A nanobody against Xenorhabdus ParM

The starting design was a nanobody of 121 residues set against the chromosome segregation protein ParM from Xenorhabdus sp. KJ12.1.

Target: MSEIKSKHRMSAIQRDILFSLFLLDKKMNSPVAVSDLRKILNKTRAVDLQISNFSVSCKTLKDRGYLLKYRDKITLRVAYRLTEKGMEEGEKEYVKRMNTIT

Starting design: EVQLVESGGGTVQPGGSLRLSCEVSGTDISNDNMGWDRQAPGKQRELVATIFVNGYKYYADSVKGRFAISRDKDKNTVYLEMNNLKPEDTAVYYCDVIDPLKFLAGKGRSWGQGTQVTVSS

Folding the sequences together gives this model.
Amino acid sequence: MSEIKSKHRMSAIQRDILFSLFLLDKKMNSPVAVSDLRKILNKTRAVDLQISNFSVSCKTLKDRGYLLKYRDKITLRVAYRLTEKGMEEGEKEYVKRMNTIT
Amino acid sequence: EVQLVESGGGTVQPGGSLRLSCEVSGTDISNDNMGWDRQAPGKQRELVATIFVNGYKYYADSVKGRFAISRDKDKNTVYLEMNNLKPEDTAVYYCDVIDPLKFLAGKGRSWGQGTQVTVSS
């Protein structure tokens, strides 16, 4: 059963973003570039996330207060970190996945 | 090859204390998330605590305030201090190594054979 308790529906892609940034933030302590995050998530996907759909998912999470957006002033690469709200949701996703026996 | 050896389990009365140890070889625990899971008979395995690479700690609500996870990077060892133990804490406890990048790439987790904790009068 894959039910997630939420006041707002959150897509599987959005949950993957929060989970991945939760883990990566604890190791890297820095924003993660959108291109790197998409590449990481695509490693386990049968169908690759397309740039436009992925960017919309990140923007939605940012607009909802889960992500902080950064832009490198030289390379213009967009990167994200979790807000406190994002960290809380990422932790819930971490616990859910860690409690799933694989 | 990563190997984990849990120890320190035993039988205690309610309200008692135990300290679990996990010696890790084959990886540097300072580069990985380290955790403890537990599984009681007939129940699903559940996450108890994690200490992340940056030192952030997670505890399940059922153990928060009673259990403390720590690590000794020099001994490559992870600990779980368990205080005010209750019968519902009875389970086999497993130490867990999670490389964040390998986990995100779909790689499996590594854990030991477990150590039994029994809380009964």

All structures here are predictions, and every verdict on binding comes from computed assessment of their interfaces, with nothing measured. Numbering is sequential along each chain, without an antibody numbering scheme.

The nanobody sat across target helices and an adjoining loop. From CDR3, F103 and L104 covered a hydrophobic patch around target F19 and L23. CDR2 reached target F22, K26, E91 and Y94, while CDR1 touched target K27. Framework residue L47 rested on target Y94, V95 and M98. Each variant was compared with the reference, the best design up to that point, and all swaps were in the binder.

Y58F, in CDR2, left the modelled interface about the same. Phenylalanine packed on target E91 and V95 as tyrosine had, suggesting that the hydroxyl contributed little.

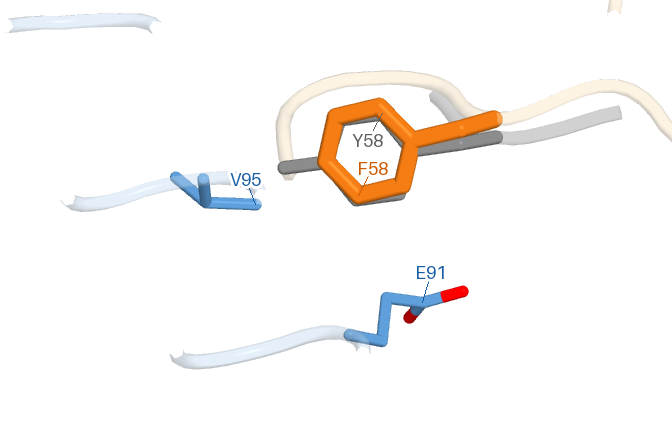
Y58F beside target E91 and V95, with the old side chain gray, the new one orange and target residues blue. These views use one predicted model apiece and draw its polar contacts as dashes; the text counts only contacts that most of the models share.

Y58N also made little difference. Asparagine gave up the ring's packing and hydrogen-bonded to target E91, apparently an even trade.

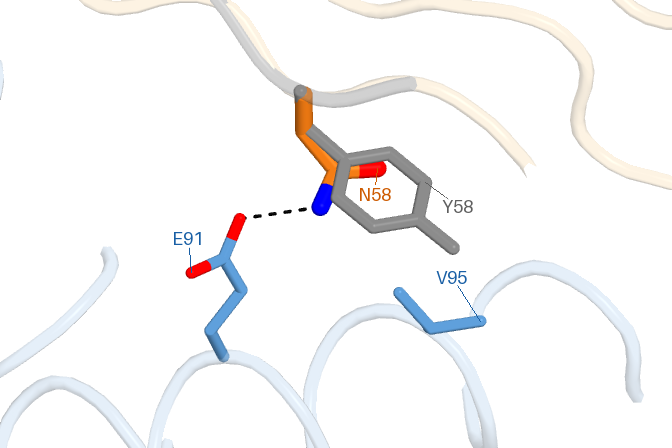
Y58N with target E91 and V95.

With Y58K, the modelled interface again held level. Lysine packed on target E91 and formed a salt bridge with it, but lost target V95. The position seemed to accept quite different chemistries, and the reference kept its tyrosine.

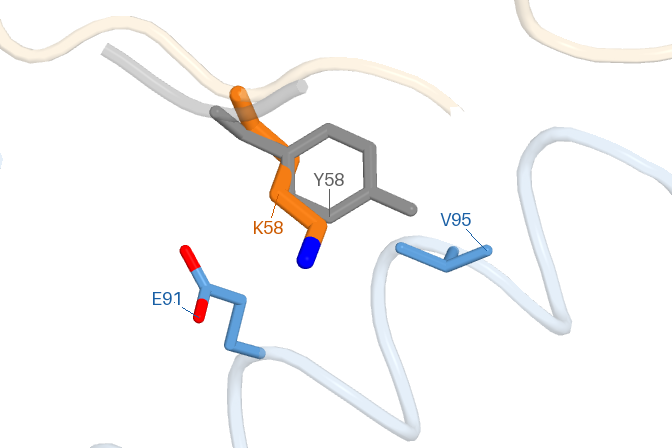
Y58K near target E91 and V95.

When N31D in CDR1 was combined with D96N and L104F in CDR3, the modelled interface deteriorated. Position 31 kept its backbone hydrogen bond to target K27, and position 96 had no lasting contact either way. F104 retained target F19, S20 and I40 and gained a backbone hydrogen bond to target T44, but lost target L23 and L24. A poorer fit there is possible, though the swaps were not separated.

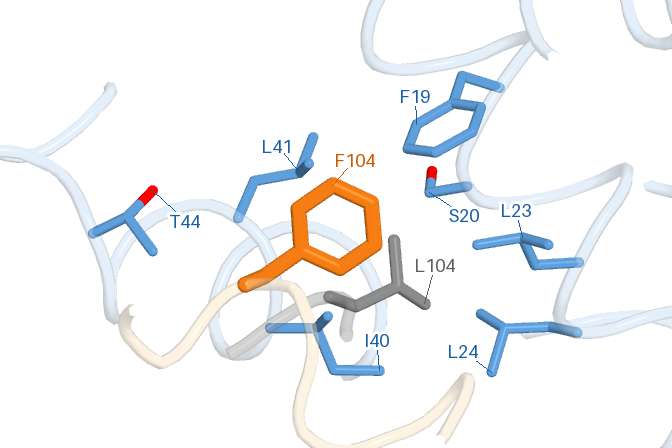
L104F among target F19, S20, L23, L24, I40 and T44.

L104H alone produced no appreciable change. Histidine also left target L23 and L24, but packed on target F19, I40 and L41 and hydrogen-bonded to the target's I40 backbone. Binder F103 gained target Y94, and binder A105 gained target T44. These contacts may have offset the loss, and leucine stayed.

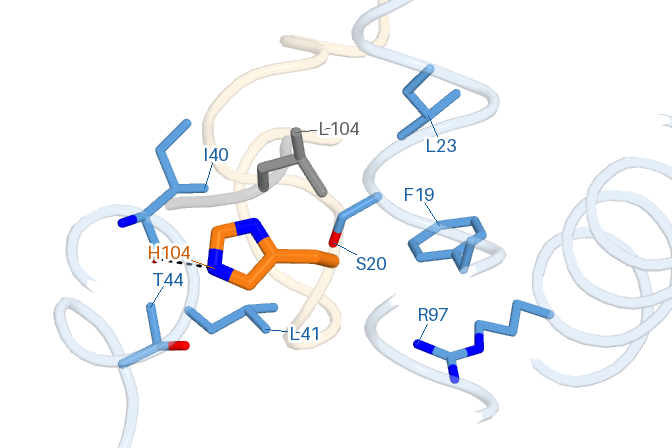
L104H with target F19, L23, I40, L41 and T44.

F52I and N54F in CDR2, together with P100G in CDR3, made the modelled interface deteriorate sharply. F52 had packed on target F22, K26 and Y94, N54 had shared a backbone hydrogen bond with target K26, and P100 had rested on target K27. The variant could not be placed reliably, so there were no new contacts to interpret.

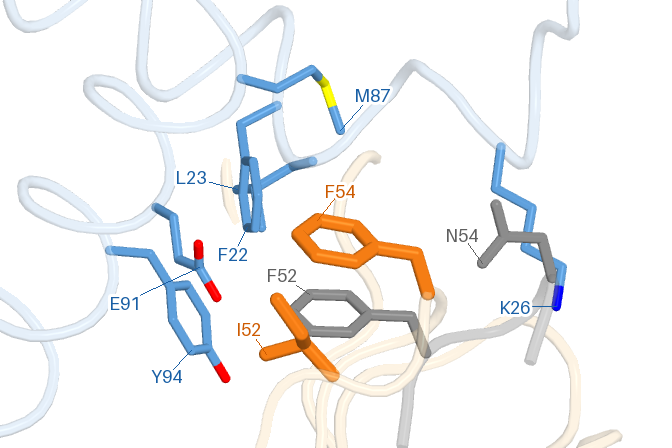
F52I and N54F with target F22, K26 and Y94.

The modelled interface deteriorated with F52D, Y58L and I98Y. D52 retained only target K26, L58 only target E91, and Y98 in CDR3 exchanged packing on target M98 for a hydrogen bond to target Y94. Binder T50 lost its own hydrogen bond to that tyrosine. Replacing a ring with a carboxylate beside the target's aromatics was plausibly costly, but cannot be singled out.

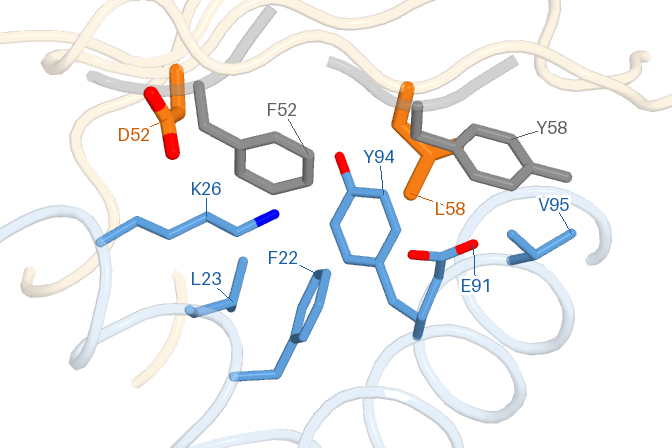
F52D and Y58L near target F22, K26, E91, Y94 and V95.

Y56R, in CDR2, improved the modelled interface. Tyrosine had packed on target K26 and hydrogen-bonded to target E91. Arginine formed salt bridges with target E84 and E91 and lay against target F22 and M87. Its long aliphatic stem and positive tip appear well matched to acids bordering a hydrophobic surface. Although binder L47 lost its packing on target Y94 and binder T50 its hydrogen bond there, this variant became the reference.

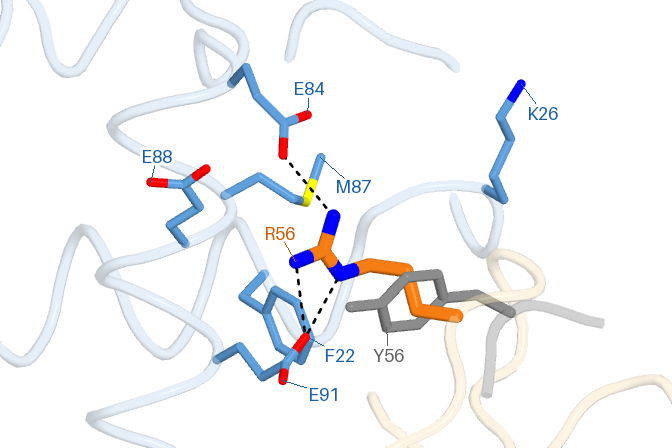
Y56R among target F22, K26, E84, M87 and E91.

Adding N31D and N33T in CDR1 and I98L in CDR3 improved the modelled interface further. D31 kept the backbone bond to target K27. T33 packed on target Y94, which asparagine had only grazed, and L98 kept target M98 while trading target Y94 for L23. Binder L47 and T50 recovered their lost contacts with target Y94. Better packing around that ring is a reasonable explanation, though the credit belongs to the set. All three swaps entered the reference.

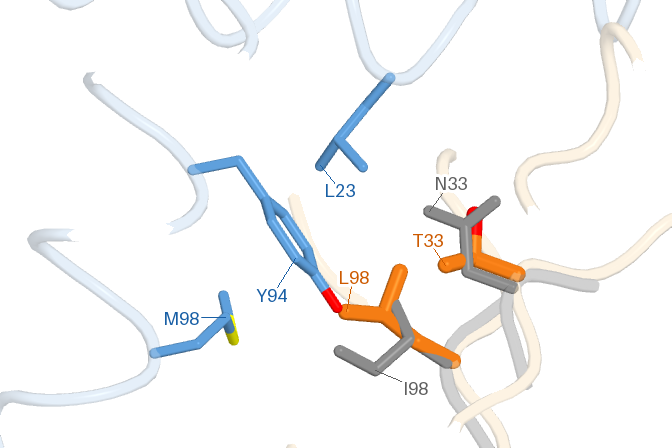
I98L and N33T with target L23, Y94 and M98.

Y58F on this new background left the modelled interface essentially unchanged. Either ring packed on target V95, so the hydroxyl again looked dispensable.

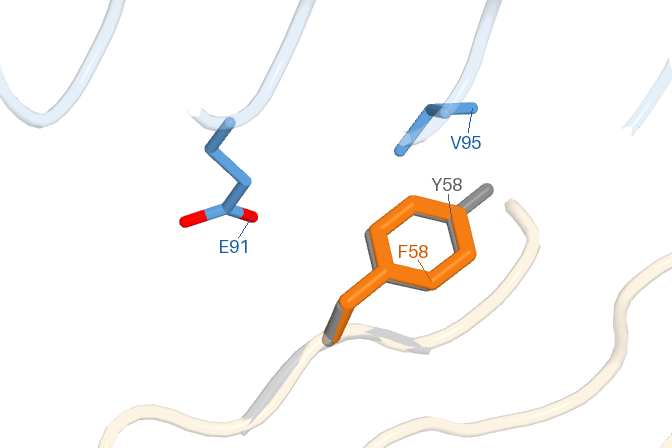
Y58F alongside target E91 and V95.

R56I, L98W and L104W together caused a large deterioration in the modelled interface. I56 packed on target K26, without arginine's salt bridges to target E84 and E91. Both tryptophans found packing, W98 on target Y94 and M98 and W104 on target D16, F19, S20 and L41, but neither held target L23. Binder D32 also lost a salt bridge that it made to target K27 in the reference. Lost charge pairing and excess bulk may both have contributed.

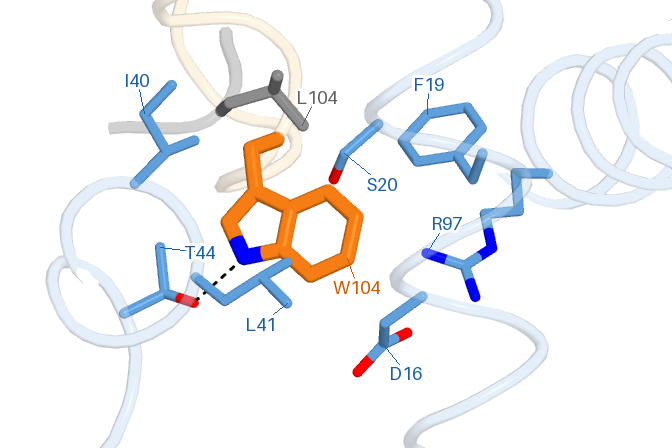
L104W beside target D16, F19, S20 and L41.

With N54D alone, the modelled interface deteriorated severely. Asparagine had hydrogen-bonded to target D25 and packed on target D25 and K26. Aspartate gained a salt bridge to that lysine but lost target D25, probably because it cannot donate a side-chain hydrogen bond and repels another acid. Binder R56 lost its bridge to target E91 and sat near the like charge of target K26, and the bridge from binder D32 to target K27 disappeared.

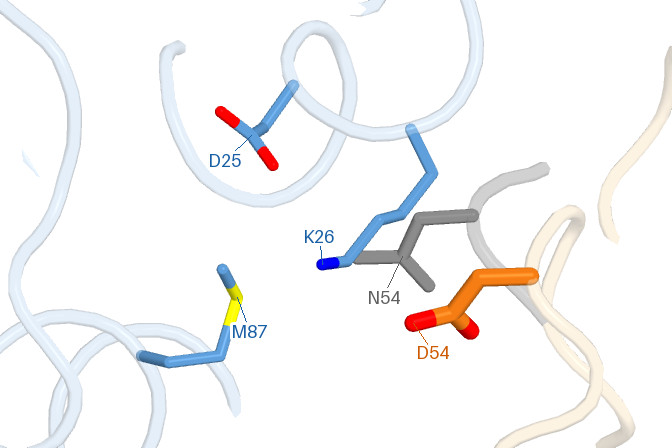
N54D next to target D25 and K26.

F103Y, in CDR3, neither helped nor hurt the modelled interface noticeably. Tyrosine preserved the packing on target F19 and M98, so there seemed to be room for a hydroxyl. The reference was retained.

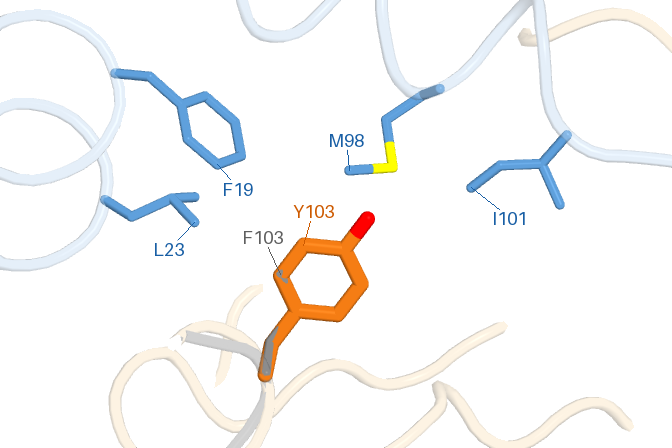
F103Y with target F19, L23 and M98.

P100L brought a steep deterioration in the modelled interface. Proline had packed on target L23 and K27, whereas leucine lay on target F19, L23 and L24. Binder D32 lost its bridge to target K27, and binder N54 its hydrogen bond to target D25. Proline restricts the backbone, and may have held CDR3 in a shape that let the other loops seat properly.

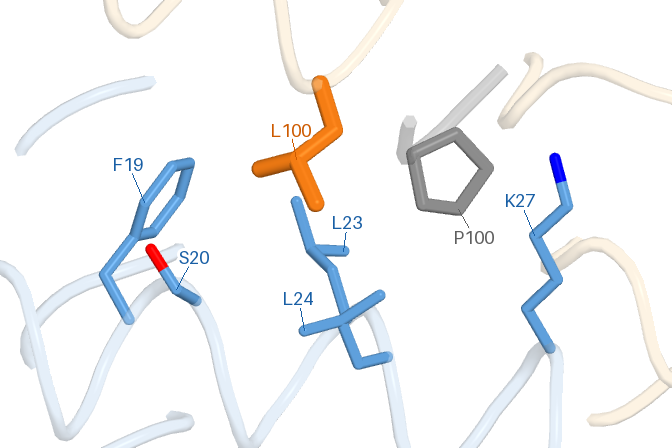
P100L among target F19, L23, L24 and K27.

After D31Y, the modelled interface was much as before. Tyrosine kept the backbone bond to target K27 and added packing on it. That gain perhaps balanced the loss of binder D32's salt bridge and of contacts from binder L47 and T50 to target Y94. Aspartate remained in the reference.

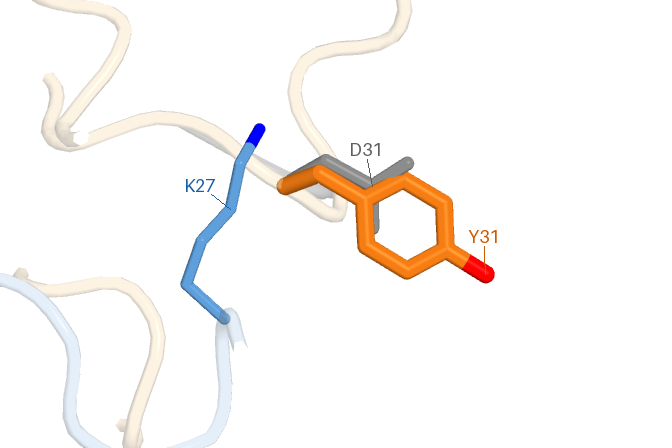
D31Y beside target K27.

Under R56V, P100W and L101E, the modelled interface deteriorated and the nanobody shifted. V56 packed on target K26 and could not pair with the glutamates. W100 lay on target L23, L24 and I40, while E101 in CDR3 exchanged packing on target L24, K27 and M28 for a salt bridge to target K43. Binder D31 and D32 both let go of target K27. The new bridge apparently could not repay these combined losses.

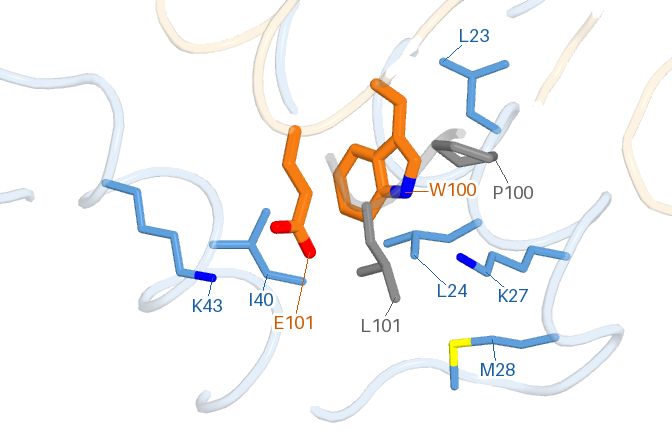
P100W and L101E near target L23, L24, K27, M28, I40 and K43.

V53I, Y58F and P100E likewise made the modelled interface deteriorate. I53 in CDR2 kept target K27 but lost target K26, and F58 added target E91 to its packing on target V95. E100 packed on target L23 and K27, as proline had, without forming a salt bridge. Binder D31 and D32 lost their bonds to target K27, and binder N54 its bond to target D25. Removing proline is a likely contributor, although V53I was never tested alone.

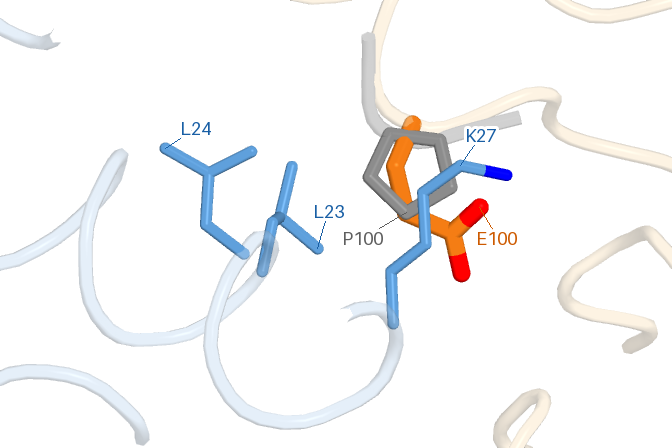
P100E with target L23, L24 and K27.

F103W led to a major deterioration of the modelled interface. Tryptophan kept target F19 and M98 and added target L23, so its own contacts do not explain the result. Elsewhere, binder D32, V53 and N54 lost contacts with target K27, K26 and D25, respectively. The larger ring may have altered how the whole nanobody sat.

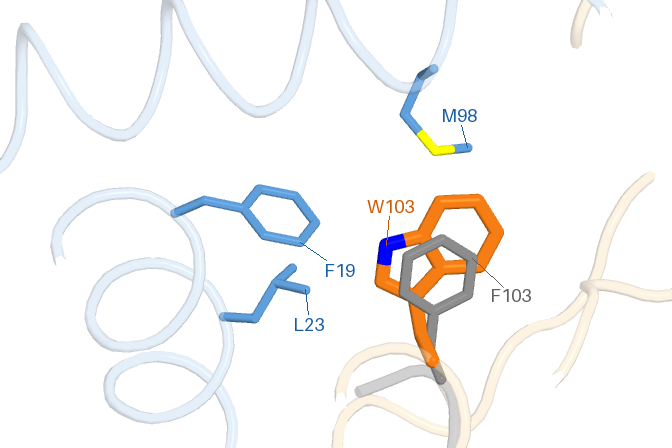
F103W against target F19, L23 and M98.

The best design overall carried N31D, N33T, Y56R and I98L. Its modelled interface was greatly improved over the start and was predicted with confidence.

Final design: EVQLVESGGGTVQPGGSLRLSCEVSGTDISDDTMGWDRQAPGKQRELVATIFVNGRKYYADSVKGRFAISRDKDKNTVYLEMNNLKPEDTAVYYCDVLDPLKFLAGKGRSWGQGTQVTVSS

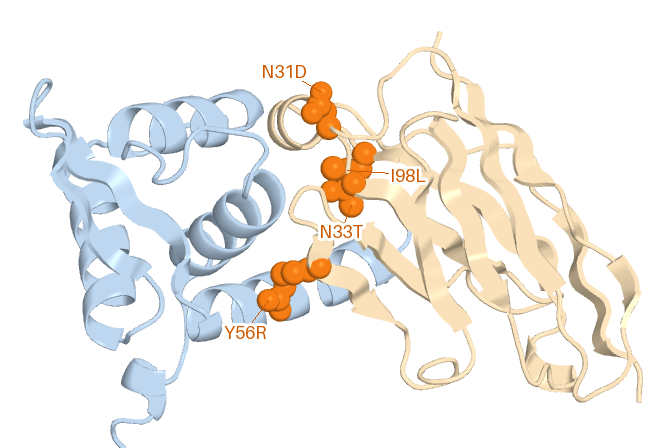
The final complex, with the target pale blue, the binder pale orange and side chains that differ from the start shown as orange spheres.

For this target, the predictions favor arginine at binder position 56, pairing with target E84 and E91, and a neutral hydrogen-bond donor such as asparagine at 54, facing target D25. They favor moderately sized hydrophobic side chains in CDR3, with leucines at 98, 101 and 104, phenylalanine or tyrosine at 103, and proline at 100. Binder T33, L47, T50 and F52 surrounded target Y94 in the best model, while binder D32 and D99 paired with target K27. Positions 31 and 58 looked permissive, and 104 tolerated histidine.

The predictions argue against aspartate at 54, tryptophan at 103 and replacing P100, and less directly against removing F52 or R56. An added contact was often predicted to be a poor bargain when the binder's hold on the target loop from D25 to K27 was rearranged along with it.